Mutational analysis of a nanobody designed against a DUF2922 protein

The target is a DUF2922 domain-containing protein from Anaerococcus, with the sequence: MASRKLKLYFKDQANNSKSVTVDYPKGSYTSEDIKLAMDSMIKSGVLLTKNGPLANKAKAEIETIDREELTIA

The starting nanobody, numbered sequentially along its chain, is: QVQLVESGGGVVQPGRSLRLSCAASGFSSSDYDVGWYRQAPGKQRELVARIHVIVGYINYADSVKGRFTISRDNSKNTMYLQMNSLKPEDTAVYYCAAFELTRSGKYYIHWGQGTQVTVSS

The predicted pose of the binder on its target:
Amino acid sequence: MASRKLKLYFKDQANNSKSVTVDYPKGSYTSEDIKLAMDSMIKSGVLLTKNGPLANKAKAEIETIDREELTIA
Amino acid sequence: QVQLVESGGGVVQPGRSLRLSCAASGFSSSDYDVGWYRQAPGKQRELVARIHVIVGYINYADSVKGRFTISRDNSKNTMYLQMNSLKPEDTAVYYCAAFELTRSGKYYIHWGQGTQVTVSS
Repeated sequence: MASRKLKLYFKDQANNSKSVTVDYPKGSYTSEDIKLAMDSMIKSGVLLTKNGPLANKAKAEIETIDREELTIA
Repeated sequence: QVQLVESGGGVVQPGRSLRLSCAASGFSSSDYDVGWYRQAPGKQRELVARIHVIVGYINYADSVKGRFTISRDNSKNTMYLQMNSLKPEDTAVYYCAAFELTRSGKYYIHWGQGTQVTVSS
């Protein structure tokens, strides 16, 4: 079974990137869910960089990694 | 009426553990961001842990990562903070909080009364 992570990318006040990874994402998200979540995270003011709190949404993605172990013995 | 009631604080020796509880009423804690904040004497209130409910992201302060775990039991409308490997620097009043963002964009923070945690030898 492939592993899935939700990656959320933001910009801070100096327009530098900050990412947040959700290791155990829900089965699905609508675009509206993600937009609302990212706006709420910005409004919370608790996700910080050296330049202060986050300012803008940049992107969101689902990263899926599938690994197949090969026999070597 | 939105109410949050903390319990579980106390005096403990360094290296020990405590579990804080926050009982919520007047709202479903599964619908709001919820978290724990703390305030030590002479310092500003600071984040300890927060659940960003929509995506399920848990944000921990760097000073508590790996030692503290936030969780919730939606059937009991209760949030928990498990505090392991306590240090004297963790001494503070701990507050649970619920964060409401209305459809109109208004933002409300609901605080509990606080529970004292003292870590001393």

All structures and effects on binding described here are predicted by computation, and none has been measured experimentally.

The starting design serves as the first template, the best design so far, against which each variant is compared. Mutating its CDR2 from V to W at position 55 gives a variant that ranks far worse. V55 sits among target L6, L8, V22, Y29 and A37, and its backbone hydrogen-bonds to Y29. With tryptophan, the nanobody cannot be placed reliably, which suggests that the indole is too large for this hydrophobic site.

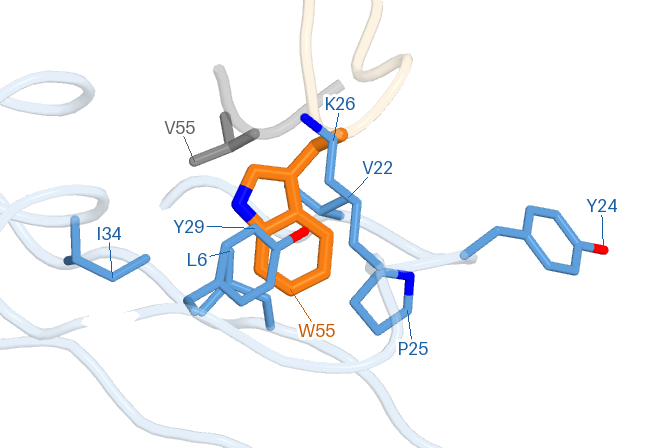
V to W at position 55, overlaid on the template pose, with the old side chain gray, the new one orange and target residues, including L6, V22 and Y29, blue. These views use one predicted model apiece and draw its polar contacts as dashes; the text follows the consensus of the predictions, so the two can differ.

The mutation Y to K at position 57, also in CDR2, is expected to reduce affinity. The tyrosine covers target V20, V22 and M41, whereas the variant adopts a different pose in which lysine only grazes target L36. A flexible, charged chain is probably a poor substitute for a ring on this nonpolar surface.

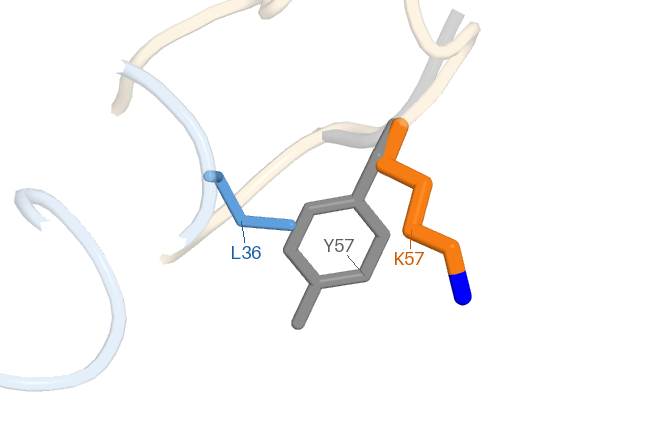
Y to K at position 57 near target L36, with the template overlaid on the new pose.

With G to K at position 56, the nanobody is predicted to bind far more weakly. This CDR2 glycine makes only glancing contact with target V22, yet no dependable complex emerges with lysine. Lost contacts hardly explain this, and the loop may need glycine's small size or backbone freedom.

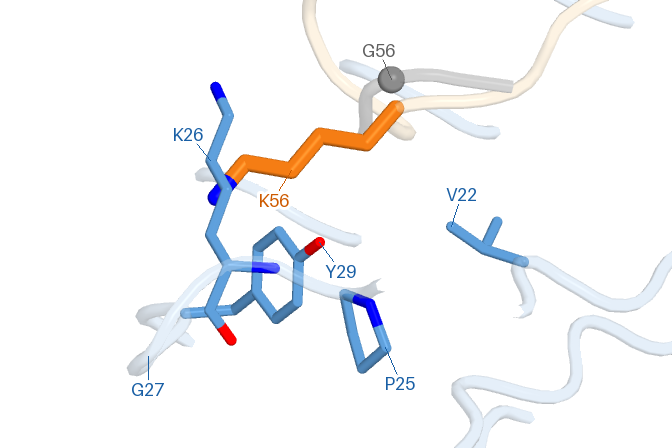
G to K at position 56, overlaid on the template pose near target V22, P25 and K26.

Changing H to R at position 52 in CDR2 ranks far worse. Histidine rests against target M41, while the arginine variant has no well-defined binding mode. A long, charged side chain seems ill suited to the surface around this methionine.

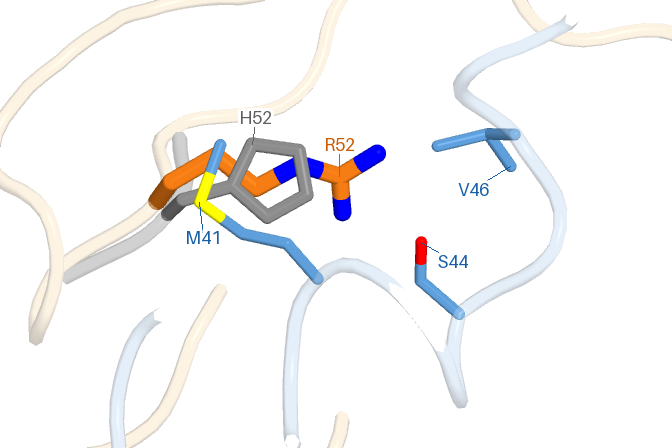
H to R at position 52, overlaid on the template pose near target M41, S44 and V46.

The variant carrying V to I at position 55 underperforms severely in silico. Isoleucine retains valine's branching and hydrophobicity, but the fit among target L6, L8, V22, Y29 and A37 gives way to an uncertain pose. The site apparently has little room for even one more carbon.

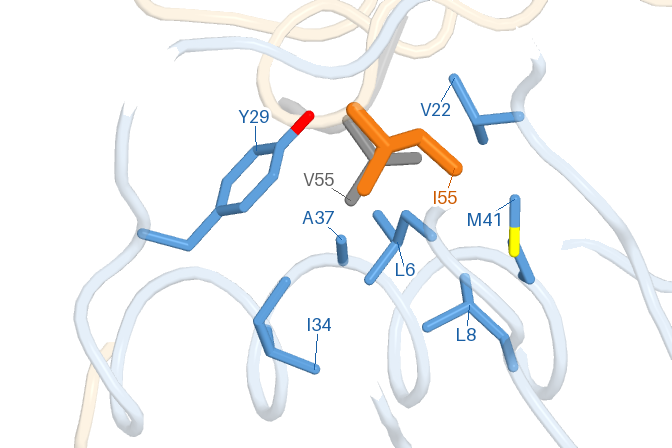
V to I at position 55, with target L6, L8, V22 and Y29.

Weaker binding is predicted for N to F at position 59. This CDR2 asparagine hydrogen-bonds to the backbone of target V46 and lies against target L47. A phenyl ring cannot form that bond, which may be why the variant finds no convincing pose.

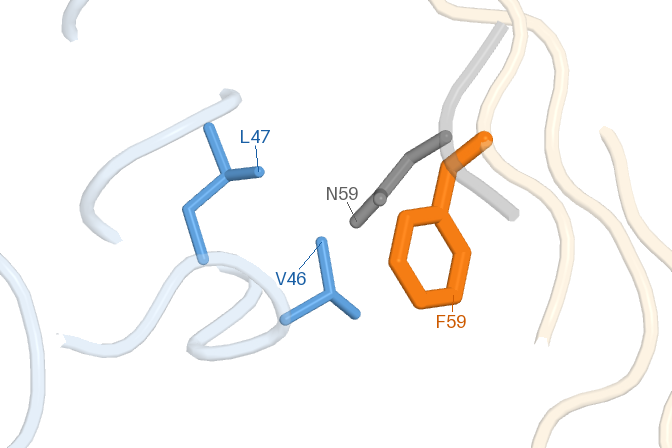
N to F at position 59, with target V46 and L47.

The mutation Y to Q at position 57 ranks worse. The template's contacts with target V20, V22 and M41 are replaced by no reliable arrangement. Like lysine, glutamine lacks the broad nonpolar face that this patch appears to prefer.

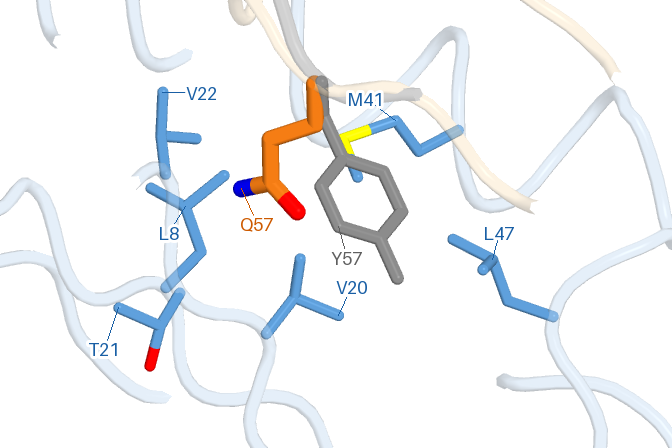
Y to Q at position 57, overlaid on the template pose near target V20, V22 and M41.

A variant with V to L at position 55 underperforms in silico. Leucine is larger than valine and branches farther from the backbone, and its placement at the site around target L6, V22 and Y29 is uncertain. The penalty is milder than for isoleucine, but hydrophobicity alone again seems insufficient.

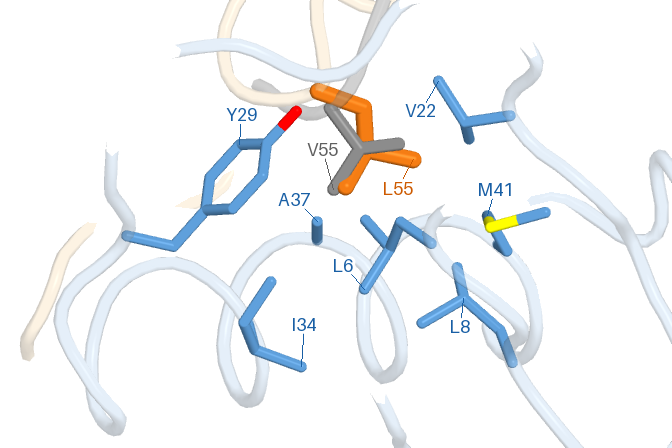
V to L at position 55, with target L6, L8, V22 and Y29.

Mutating I to M at position 54 in CDR2 is expected to reduce affinity. Methionine preserves the backbone hydrogen bond to target K26 and the packing against target L36 and A37, but loses contact with target D33. Nanobody L101 gains a contact with target K43, which does not compensate. The branched isoleucine may fit this helix more closely.

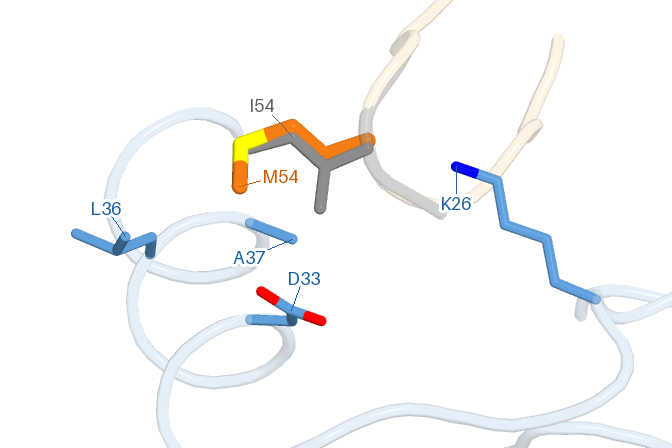
I to M at position 54, with target K26, D33, L36 and A37.

With H to F at position 52, the nanobody is predicted to bind far more tightly. Histidine engages only target M41, whereas phenylalanine also reaches target S40, S44 and V46. A larger, nonpolar ring plausibly covers this end of the helix better than either histidine or arginine. This variant becomes the template.

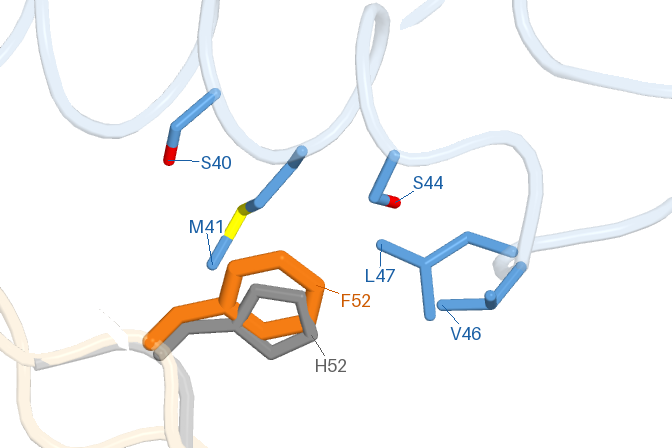
H to F at position 52, with target S40, M41, S44 and V46.

The mutation Y to F at position 57 ranks about level with the new template. Both rings lie on target V20, V22 and M41. Together with the lysine and glutamine results, this implies that the ring matters and the hydroxyl is dispensable. The template keeps Y57.

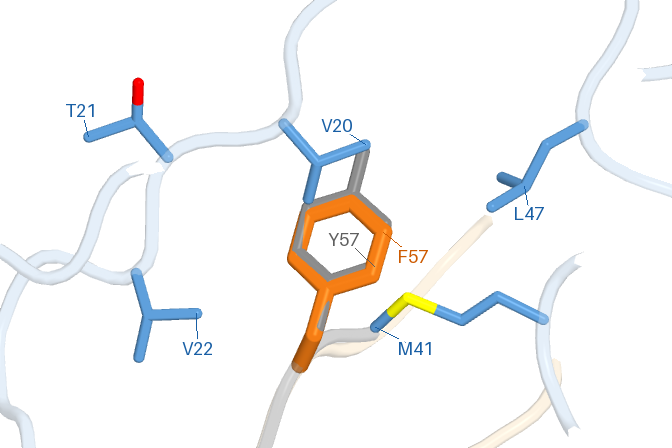
Y to F at position 57, with target V20, V22 and M41.

In CDR3, E to R at position 100 is expected to enhance affinity. Neither residue touches the target consistently, so the effect appears indirect. Nanobody R103 gains a salt bridge to target D33, while target S40 loses both its contact with nanobody F52 and its hydrogen bond with the nanobody's own D33. The charge reversal may reposition CDR3 or suit the acidic residues on the target helix, although the contacts do not settle the cause. R100 is carried forward with F52 in the template.

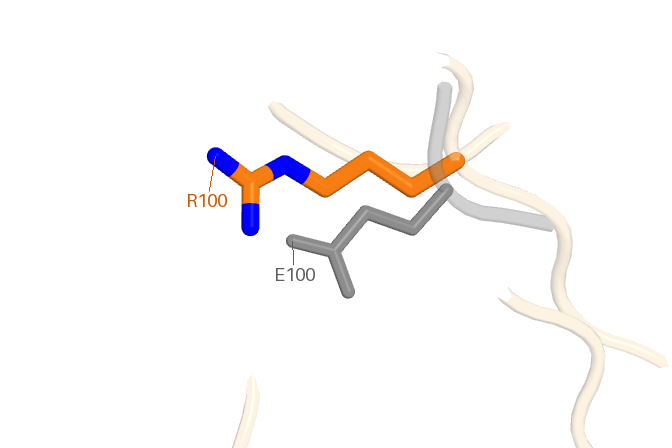
E to R at position 100, with no target residue near enough to be drawn.

The variant with F to P at position 52 ranks far worse. Phenylalanine lies against target M41, S44 and V46, and with proline no trustworthy pose remains. Proline removes the aromatic surface and may also distort the CDR2 backbone.

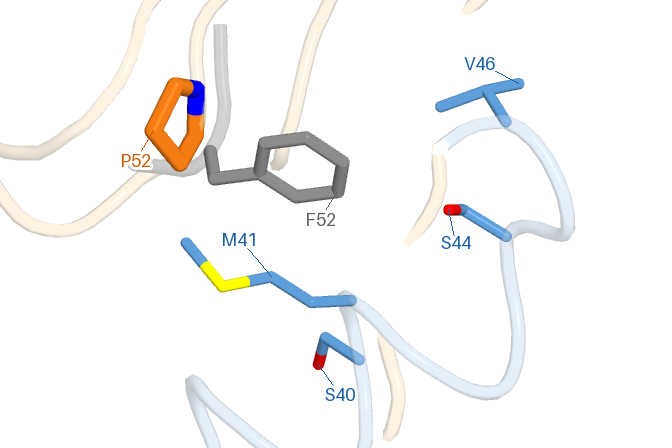
F to P at position 52, overlaid on the template pose near target M41, S44 and V46.

Much weaker binding is predicted for V to A at position 55. In the current template, valine contacts target L6, V22 and Y29, while alanine reaches only V22. Its methyl group probably underfills the site, so a smaller side chain is penalized as well as larger ones.

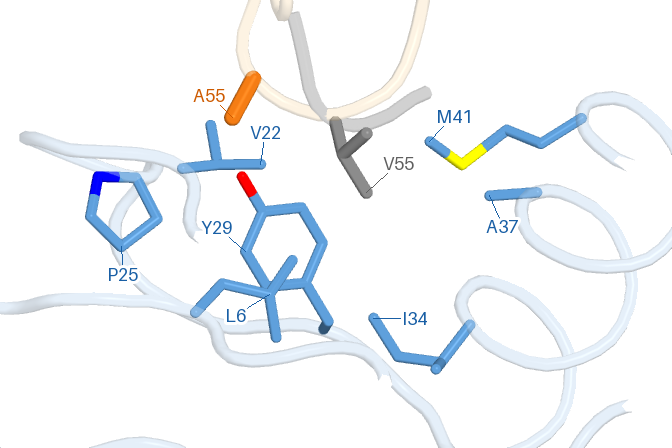
V to A at position 55, with target L6, V22 and Y29.

Changing R to H at position 103 in CDR3 leaves predicted affinity essentially unchanged. The salt bridge to target D33 is exchanged for packing against target L36. Either these interactions are of similar value or neither contributes much. The template retains R103.

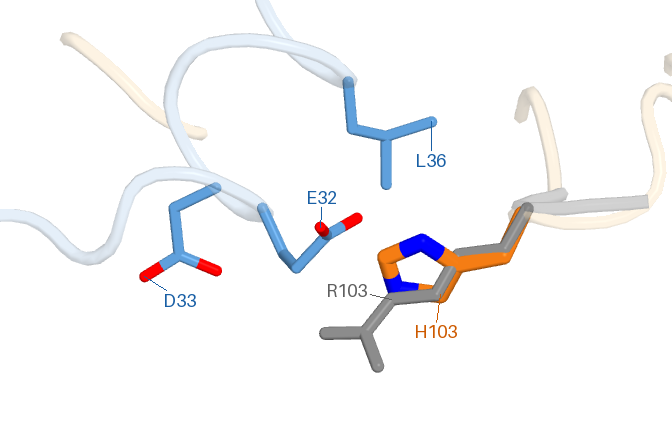
R to H at position 103, with target E32, D33 and L36.

The mutation V to Y at position 55 underperforms by a wide margin in silico. Tyrosine keeps valine's contacts with target L6, V22 and Y29, adds P25 and K26, and hydrogen-bonds to the K26 backbone. Nanobody D33 also regains its hydrogen bond to target S40. However, nanobody I54 leaves target D33 and L36 and touches L6 instead. The bulky ring may displace the loop, at a cost that the new interactions do not repay.

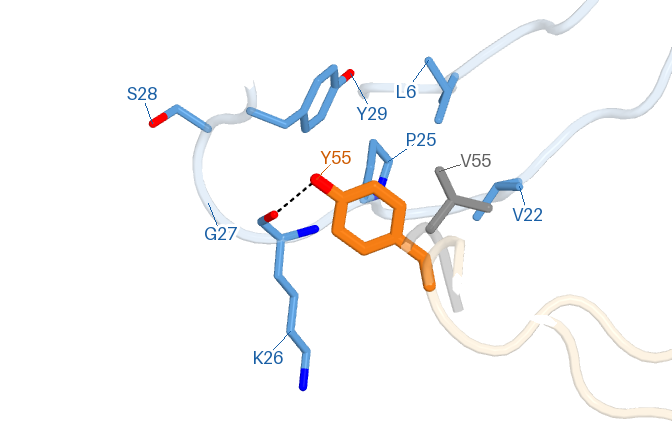
V to Y at position 55, with target L6, V22, P25, K26 and Y29.

Mutating F to D at position 52 is expected to reduce affinity sharply. Aspartate still touches target M41 but loses S44 and V46, and a restored hydrogen bond between nanobody D33 and target S40 does not offset this. The likely costs are reduced packing and a charge placed against a nonpolar surface.

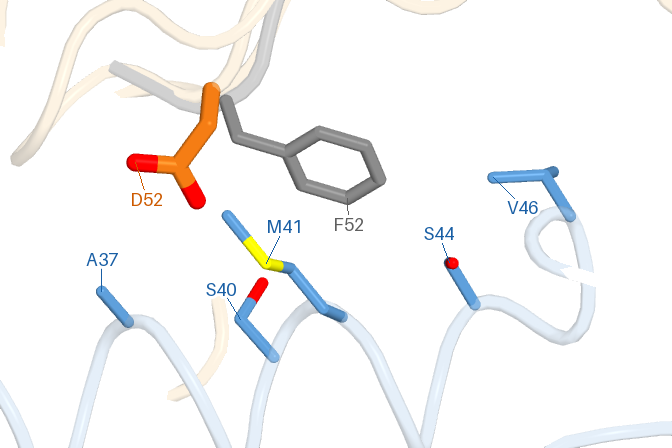
F to D at position 52, with target S40, M41, S44 and V46.

The best design overall combines H to F at position 52 with E to R at position 100. It ranks far better than the starting nanobody, and its interface is predicted with confidence. Its sequence is: QVQLVESGGGVVQPGRSLRLSCAASGFSSSDYDVGWYRQAPGKQRELVARIFVIVGYINYADSVKGRFTISRDNSKNTMYLQMNSLKPEDTAVYYCAAFRLTRSGKYYIHWGQGTQVTVSS

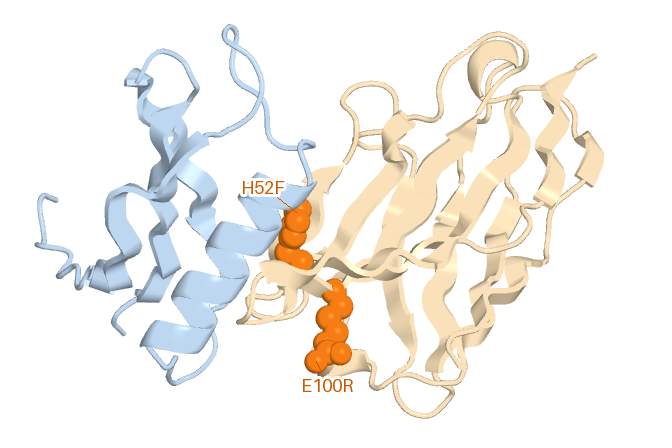
The final complex, with the target pale blue, the nanobody pale orange and the side chains that differ from the start as orange spheres.

The predictions favor a binder whose CDR2 presents closely fitted hydrophobic side chains to this target. Position 52 does best with phenylalanine against target M41, S44 and V46, and position 57 with an aromatic ring, tyrosine or phenylalanine, over target V20, V22 and M41. Position 55 prefers valine to every larger or smaller residue tried at the site formed by target L6, V22 and Y29. Nanobody I54, G56 and N59 each outrank the single alternative tested, consistent with a preference for branched packing, a compact loop and a hydrogen bond to the target backbone, respectively. CDR3 appears more permissive, favoring arginine over glutamate at position 100 and accepting arginine or histidine at 103. The predictions argue against resizing V55, placing a charge or proline at position 52, or replacing the ring at position 57 with a flexible polar chain.